The target is a LuxR family transcriptional regulator from a Verrucomicrobiota bacterium.

Target sequence: MKRITVLLVDDNRAMREGFRKLLELEDDLEVVGEADNGLQAIEIVKEIHPAVVLMDVAMPLLNGLHATRRILEVVPGTRVLMLSTIGDDGYVGRASAYGAMGDLLKQTCAGTMCDAIREVQKLAPAFDRTIRPAG

Starting minibinder sequence: SPSYSLAELDEKLAPQFESVEPFPGDRLEFRFDDLLTVTLYRDGRILAFYRPSVSEEMVMHVAEKIADRFAERLGVKEFTVRGIVLR

Predicted structure:
Amino acid sequence: MKRITVLLVDDNRAMREGFRKLLELEDDLEVVGEADNGLQAIEIVKEIHPAVVLMDVAMPLLNGLHATRRILEVVPGTRVLMLSTIGDDGYVGRASAYGAMGDLLKQTCAGTMCDAIREVQKLAPAFDRTIRPAG
Amino acid sequence: SPSYSLAELDEKLAPQFESVEPFPGDRLEFRFDDLLTVTLYRDGRILAFYRPSVSEEMVMHVAEKIADRFAERLGVKEFTVRGIVLR
């Protein structure tokens, strides 16, 4: 069976190791690379063309939002799923505008990460809707 | 497969409104067992990850309750909802 290839991008080595171990428990997922900043992530994506990038928002050198835009310009077939922490609100509110498929909160995402990867590597979300509250 | 009635979703959601501060950071997260997670962002984006036993109608019901609760507080007149099914 074809494995979903994943690039892990996070400047925190302990976080990357934890995510790697979580993903490697799954037989349909394969971690094919790691990067510790956005500039390195762009170069690796150009080389290995991963199906999904798990992209940390707040990183030195090039933040995850700008890295996402650059990656999708050079390898449009890649899907990006952002990872954020509480306090990243200046970045996360704009993730979709930069082309990310969605975002997960690092502190609580362990139970949903693998399935989120499986879904975002597909072409579109299950649905998009709008709500105008009664007012 | 397990599912919720809309009344059960309301019962699970109501206490979660009581446990949140007046929007302390960039998002609020609402959880329904391991079957549905709905995140509200300050700008009116709503992102839902849900298992197949939860329907789009159930997700939208919860999203509408959240939107109604926070529209005035956030000054938001239109919310967007993106749903991602976790198989």
């Amino acid at each position: 069976m074809k494995r979903i290839t994943v690039l892990l991008v996070d400047d925190n080595r302990a976080m990357r190791e934890g995510f790697r171990k979580l993903l490697e428990l799954e037989d349909d997922l394969e971690v094919v690379g790691e990067a510790d900043n956005g500039l390195q992530a762009i170069e690796i994506v150009k080389e290995i063309h991963p199906a999904v990038v798990l992209m940390d928002v707040a990183m030195p050198l090039l933040n995850g939002l700008h890295a996402t835009r650059r990656i999708l310009e050079v390898v449009p077939g890649t899907r990006v799923l952002m990872l954020s922490t509480i306090g990243d609100d200046g970045y996360v509110g704009r993730a979709s505008a930069y082309g990310a498929m969605g975002d997960l909160l690092k502190q609580t995402c362990a139970g949903t990460m693998c399935d989120a990867i499986r879904e975002v590597q597909k072409l579109a979300p299950a649905f998009d809707r709008t709500i105008r509250p009664a007012g | 497969s397990p599912s919720y009635s809309l009344a059960e979703l309301d019962e699970k959601l109501a206490p979660q409104f009581e446990s949140v501060e007046p929007f302390p950071g960039d998002r609020l997260e609402f959880r329904f067992d391991d079957l549905l997670t709905v995140t509200l962002y300050r700008d009116g984006r709503i992102l839902a990850f849900y298992r197949p036993s939860v329907s789009e109608e159930m997700v939208m019901h919860v999203a509408e309750k959240i939107a109604d609760r926070f529209a005035e507080r956030l000054g938001v007149k239109e919310f967007t909802v993106r749903g991602i099914v976790l198989r």

Nothing here was measured at the bench; every structure and every effect on binding is a computational prediction.

## Mutant 1: F79V

F79V was predicted to bind about as tightly as the starting design. F79, in the binder's fourth strand, made a backbone hydrogen bond with target I131 and rested against target P133. Valine kept the hydrogen bond, which requires no particular side chain, but no longer reached the proline. The ring's contact therefore seemed to contribute little, and the starting design remained the best design so far.

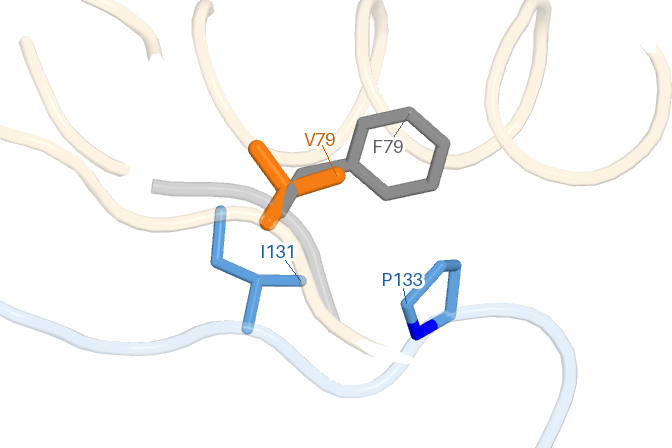
F79V beside target I131 and P133, with the old side chain in gray, the new one in orange and target residues in blue. Throughout, dashed lines are the polar contacts of just the one model drawn; only those that persist from model to model count as bonds in the text.

## Mutant 2: R87Y

R87Y brought a loss in predicted affinity. R87, the binder's last residue, lay near target K122, placing like charges close together. Tyrosine should have relieved that repulsion, yet the mutant could not be placed on the target with confidence. The contacts did not explain the loss, and arginine stayed.

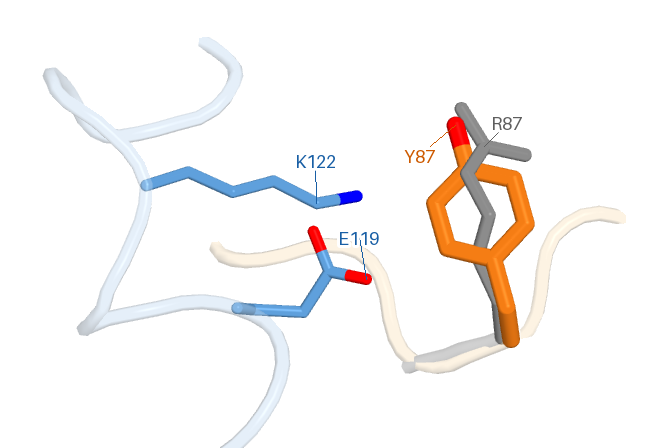
R87Y near target E119 and K122, with the mutant laid onto the earlier design's pose.

## Mutant 3: V59I

The V59I mutant engaged the target less strongly, in the model, than the best design so far. V59, in the binder's second helix, sat against the ring of target F127. Isoleucine is similarly hydrophobic and only one carbon larger, but it left the binding arrangement uncertain. The fit at this spot may have been too snug for the extra bulk.

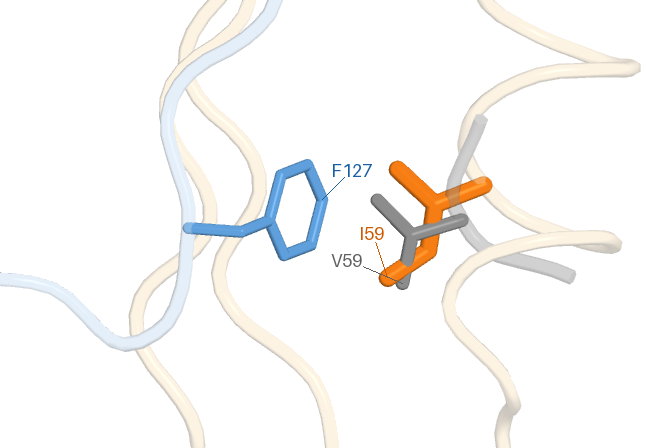
V59I beside target F127.

## Mutant 4: V81L

V81L was predicted to bind more tightly and became the best design so far. In the binder's fourth strand, both valine and leucine touched target F127 and I131 and made a backbone hydrogen bond with target R129.

The differences lay in the second helix: binder D68 gained a hydrogen bond to the backbone of target A134, while binder M60 lost contact with F127 and I131, and binder A67 with I131. The longer leucine may have filled the hydrophobic space better and shifted the helix a little.

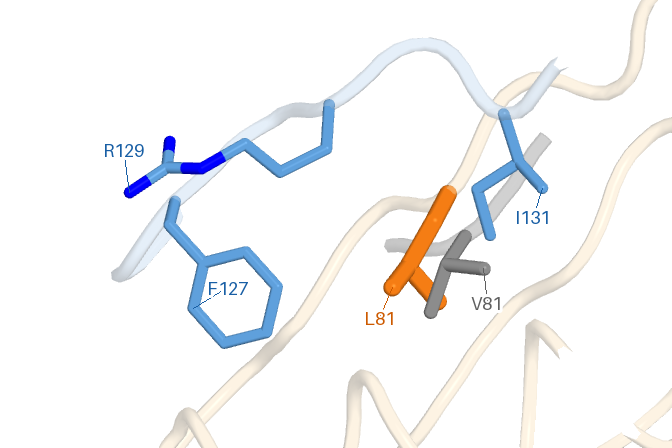
V81L among target F127, R129 and I131.

## Mutant 5: R27V

With R27V, predicted affinity fell sharply. R27, in the binder's first strand, had hydrogen-bonded to target S84, formed a salt bridge with target D103 and lain against target V92 and L105. Valine has neither the reach nor the charged, hydrogen-bonding tip of arginine. Losing these probably explained why no reliable complex emerged.

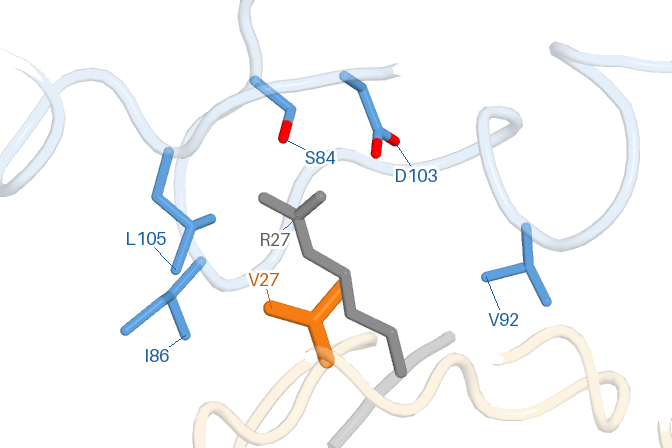
R27V with target S84, I86, V92, D103 and L105.

## Mutant 6: L86Q

The L86Q mutant was expected to hold the target less strongly than the best design so far. L86, near the binder's C terminus, nestled against target T112, D115 and A116. With glutamine, the binder's position became uncertain. A polar amide was probably a poor substitute for leucine against the small nonpolar surfaces of threonine and alanine.

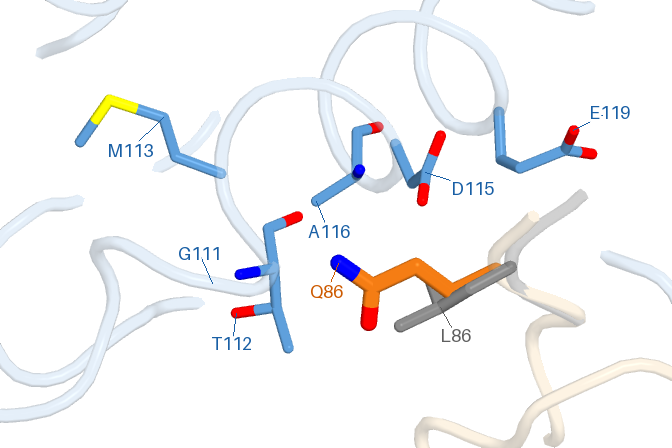
L86Q near target T112, D115, A116 and their neighbors, with the mutant laid onto the earlier design's pose.

## Mutant 7: D68E

D68E came out as a looser binder in the prediction. D68, in the binder's second helix, made the hydrogen bond to the target A134 backbone that had appeared with V81L. Glutamate kept the charge and added a methylene group, but gave no dependable binding mode. Hydrogen bonds are sensitive to distance and angle, so the shorter acid may have been better positioned.

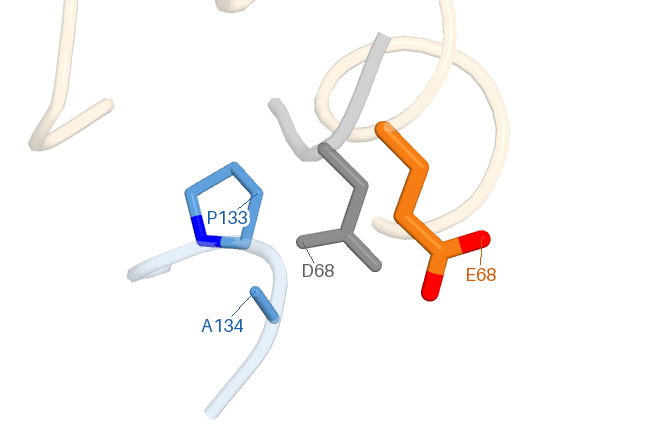
D68E beside target P133 and A134.

## Mutant 8: K77R

K77R lowered the predicted affinity. K77, in the loop before the binder's fourth strand, only grazed target I131, R132 and P133. Arginine preserved the positive charge, yet the complex was no longer modelled with confidence. Such faint contacts offered no clear reason for the loss.

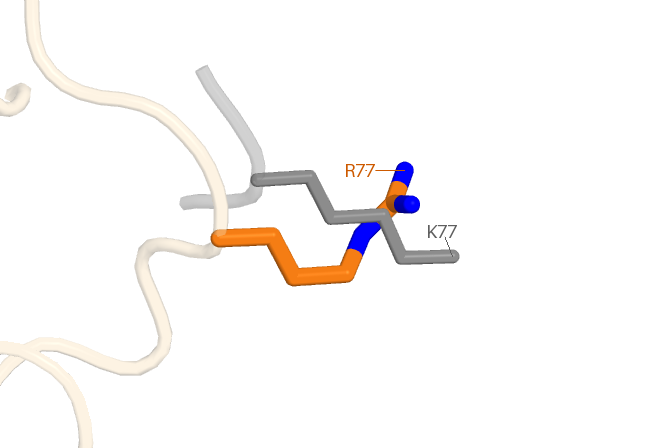
K77R, with no target residue close enough to be drawn.

## Mutant 9: D43E

The D43E mutant was modelled as engaging the target far more strongly, and it became the best design so far, carrying V81L with it. D43, in the loop between the binder's second and third strands, had only brushed target G93. The longer glutamate settled against it. Glycine has no side chain, so a binder residue with enough reach can lie directly on its backbone.

Contacts also shifted elsewhere. Binder L81 gained contact with target R129, while binder R82 gained a hydrogen bond to the target A100 backbone and moved from target P125 to A126. Binder R27 lost its contact with target V92 and its salt bridge with target D103. The large gain may thus have reflected a reseating of the binder as well as the local contact.

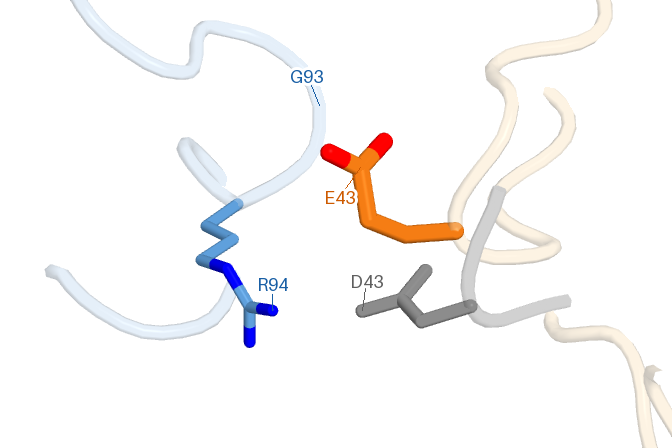
D43E beside target G93 and R94.

## Mutant 10: R27Y

R27Y was predicted to bind far more loosely than the best design so far. Binder R27 had by now lost its salt bridge but still hydrogen-bonded to target S84. Tyrosine can also donate a hydrogen bond, yet it gave no convincing complex. Since both valine and tyrosine fared badly, the site seemed to favor the long, flexible, positively charged arginine.

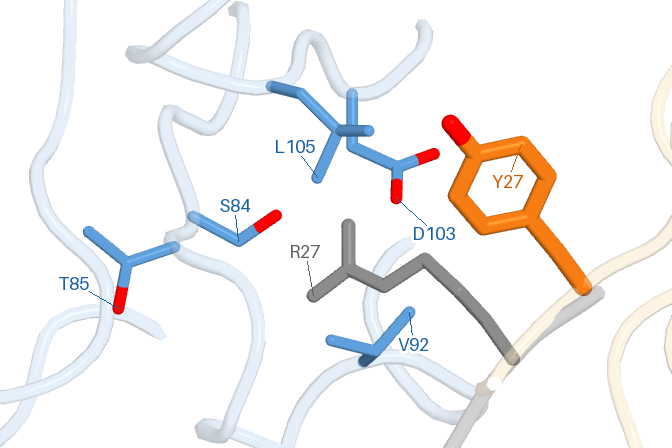
R27Y with target S84, T85, V92, D103 and L105.

## Mutant 11: E78V

E78V caused a large drop in predicted affinity. E78, just before the binder's fourth strand, touched target T130 and formed a salt bridge with target R132. Valine still touched R132 but could not pair with its charge, and it lost T130. Binder I84 also parted from target E119. Nonpolar contact apparently could not replace the ion pair.

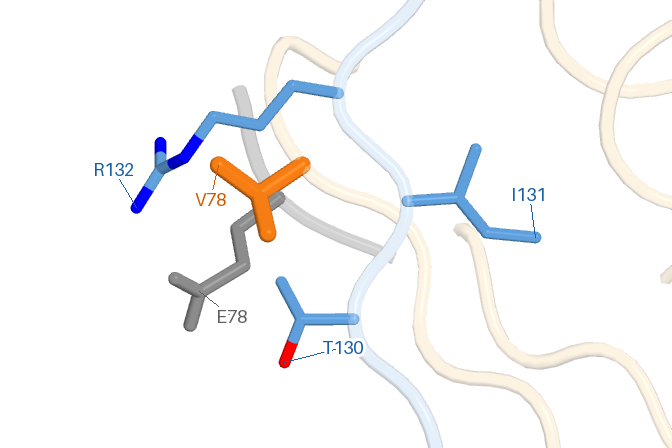
E78V beside target T130, I131 and R132.

## Mutant 12: L47R

The L47R mutant bound much less strongly in the model. L47, in the binder's third strand, lay against target G102 and D103. Although arginine might in principle have paired with the aspartate, no trustworthy arrangement was found. This close-fitting spot probably suited a compact hydrophobic side chain better than a long one whose charge is costly to bury.

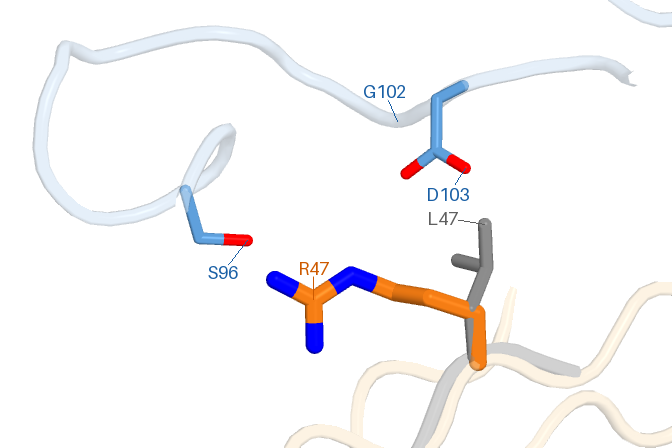
L47R near target S96, G102 and D103, with the mutant laid onto the earlier design's pose.

## Mutant 13: E43W

For E43W, the prediction was much looser binding. Tryptophan at this binder loop position touched target G93, as glutamate had. However, binder R45 lost its hydrogen bond to the G93 backbone, and binder I84 lost contact with target E119. The bulky ring may have disturbed its neighbor R45. Of the residues tried here, glutamate seemed to offer more reach than aspartate without the bulk of tryptophan.

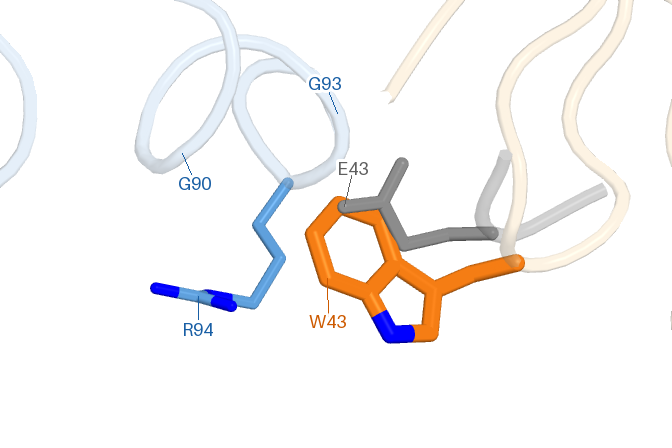
E43W beside target G90, G93 and R94.

## Mutant 14: E56L

E56L cut the predicted affinity steeply. E56, in the binder's second helix, both touched target F127 and formed a salt bridge with target R129. Leucine kept the contact with the ring but gave up the ion pair. A new hydrogen bond from binder D26 to the target G90 backbone did not compensate. As at position 78, an acid facing a target arginine appeared to matter.

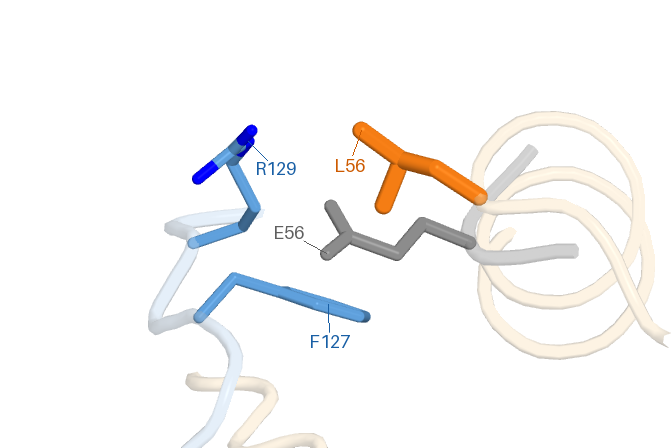
E56L beside target F127 and R129.

## Mutant 15: Y50N

The Y50N mutant was expected to engage the target far less strongly than the best design so far. Y50, in the binder's third strand, pressed against target F127, which the small, polar asparagine scarcely reached. Binder R45 also lost its hydrogen bond to the target V92 backbone and its salt bridge with target D103. The aromatic contact may have steadied the binder well beyond its own site.

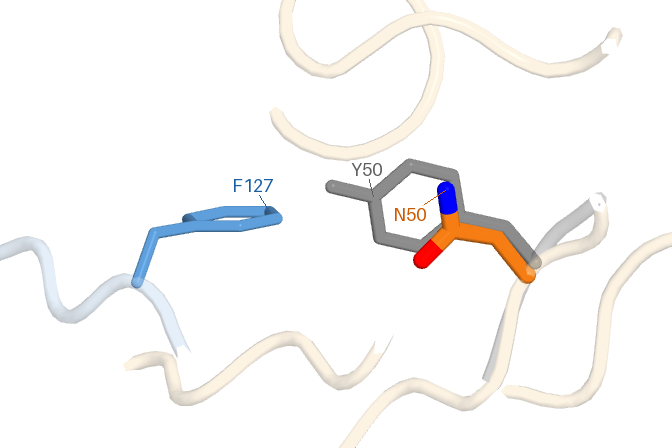
Y50N beside target F127.

## Mutant 16: A63M

A63M was predicted to be a much looser binder. A63, in the binder's second helix, had only skimmed target I131. Methionine reached target F127, and binder M60, R82 and G83 gained contacts with target F127, P125 and A126, respectively.

In exchange, binder L81 lost F127, binder E64 lost I131, and binder D68 lost its hydrogen bond to target A134. Methionine probably crowded a cluster that was already well filled, displacing contacts worth more than those it added.

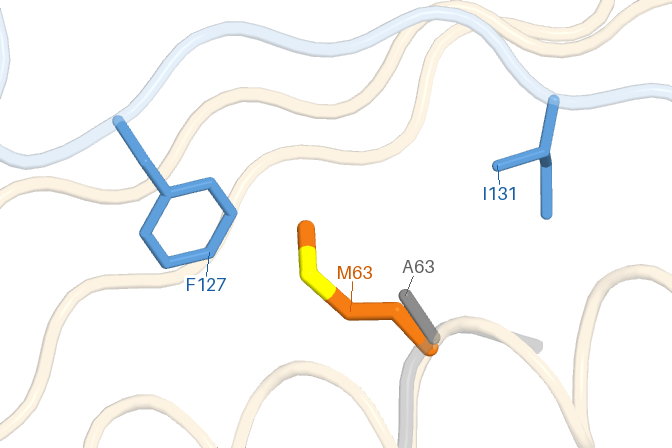
A63M beside target F127 and I131.

## Mutant 17: R45T

R45T led to a large loss of predicted affinity. R45, in the binder's third strand, lay along target G93, hydrogen-bonded to the backbone of target V92 and G93, and formed a salt bridge with target D103. An arginine's broad, charged tip can serve several acceptors at once. Threonine was presumably too short to sustain this network and had no charge to offer, and its complex was poorly defined.

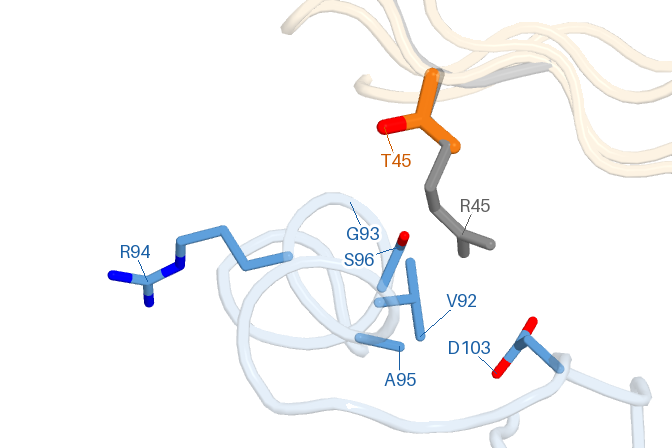
R45T with target V92, G93, R94, A95, S96 and D103.

## Mutant 18: E21T

The E21T mutant engaged the target more strongly in the model and became the best design so far. Position 21 lay in a binder loop, and neither glutamate nor threonine made a lasting contact with the target. The contacts did not account for the gain; an indirect effect on the loop's shape or the binder's overall charge was possible.

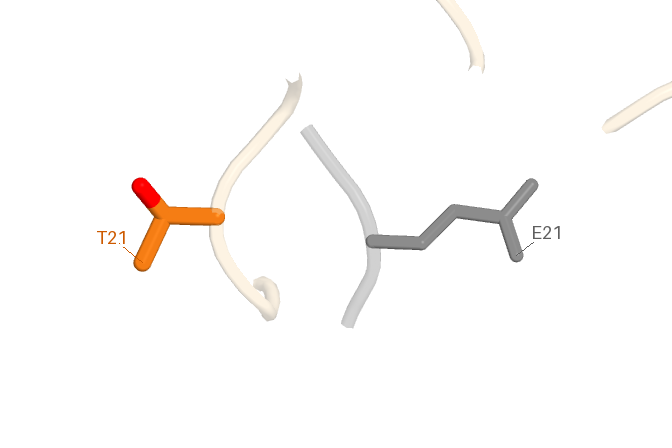
E21T, with the old binder laid onto the new pose and no target residue close enough to be drawn.

## Mutant 19: R31Q

R31Q was predicted to bind far more loosely than the best design so far. R31, in the binder's first strand, hydrogen-bonded to target T108. Glutamine made no stable contact with the target, and binder R45 also lost a hydrogen bond to target S96. Although glutamine can donate hydrogen bonds, it was probably too short to span this gap.

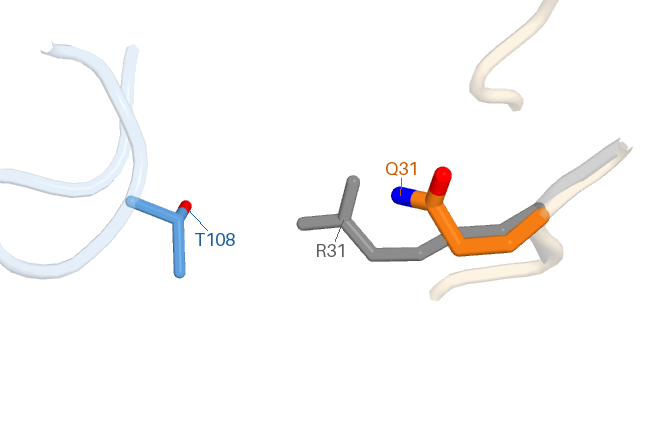
R31Q beside target T108.

## What the predictions favored

The best design overall carried V81L + D43E + E21T. It was predicted to bind far more strongly than the starting design, with a confidently modelled interface.

Final sequence: SPSYSLAELDEKLAPQFESVTPFPGDRLEFRFDDLLTVTLYREGRILAFYRPSVSEEMVMHVAEKIADRFAERLGVKEFTLRGIVLR

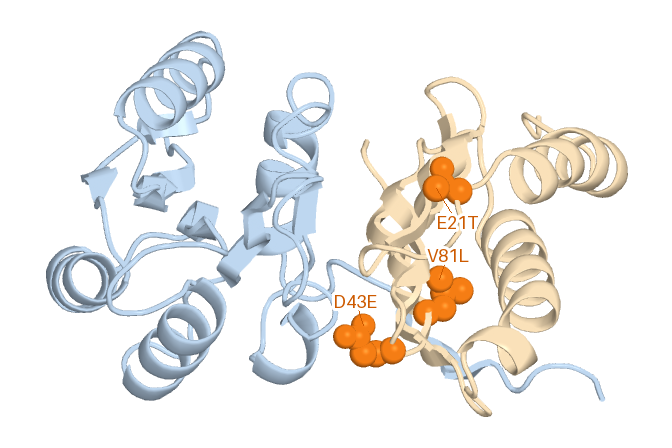
The whole final complex, with the target in pale blue, the binder in pale orange and the side chains that differ from the start as orange spheres.

The predictions favored a binder whose fourth strand paired with the target backbone at F127, R129 and I131, with closely fitted side chains around target F127 and I131. That meant leucine at binder position 81, an aromatic ring at 50, valine at 59 and a small alanine at 63. Binder L47 against target G102 and D103, and binder L86 against target T112, D115 and A116, supplied further nonpolar contact.

Around these, the models preferred polar side chains of the right charge and length. Binder E56 and E78 paired with target R129 and R132, binder D68 met the target A134 backbone, and binder E43 reached target G93. Arginines at binder positions 27, 31 and 45 served target S84, T108 and the site formed by V92, G93, S96 and D103, respectively. Threonine was preferred at binder position 21, for no evident structural reason.

The predictions argued against replacing these arginines, exchanging the salt-bridging acids for hydrophobic residues, putting polar side chains at binder positions 47, 50 or 86, and adding bulk at 59 or 63 or a large ring at 43. Even conservative mutations needed care: one extra carbon improved predicted binding at positions 43 and 81 but weakened it at 59 and 68.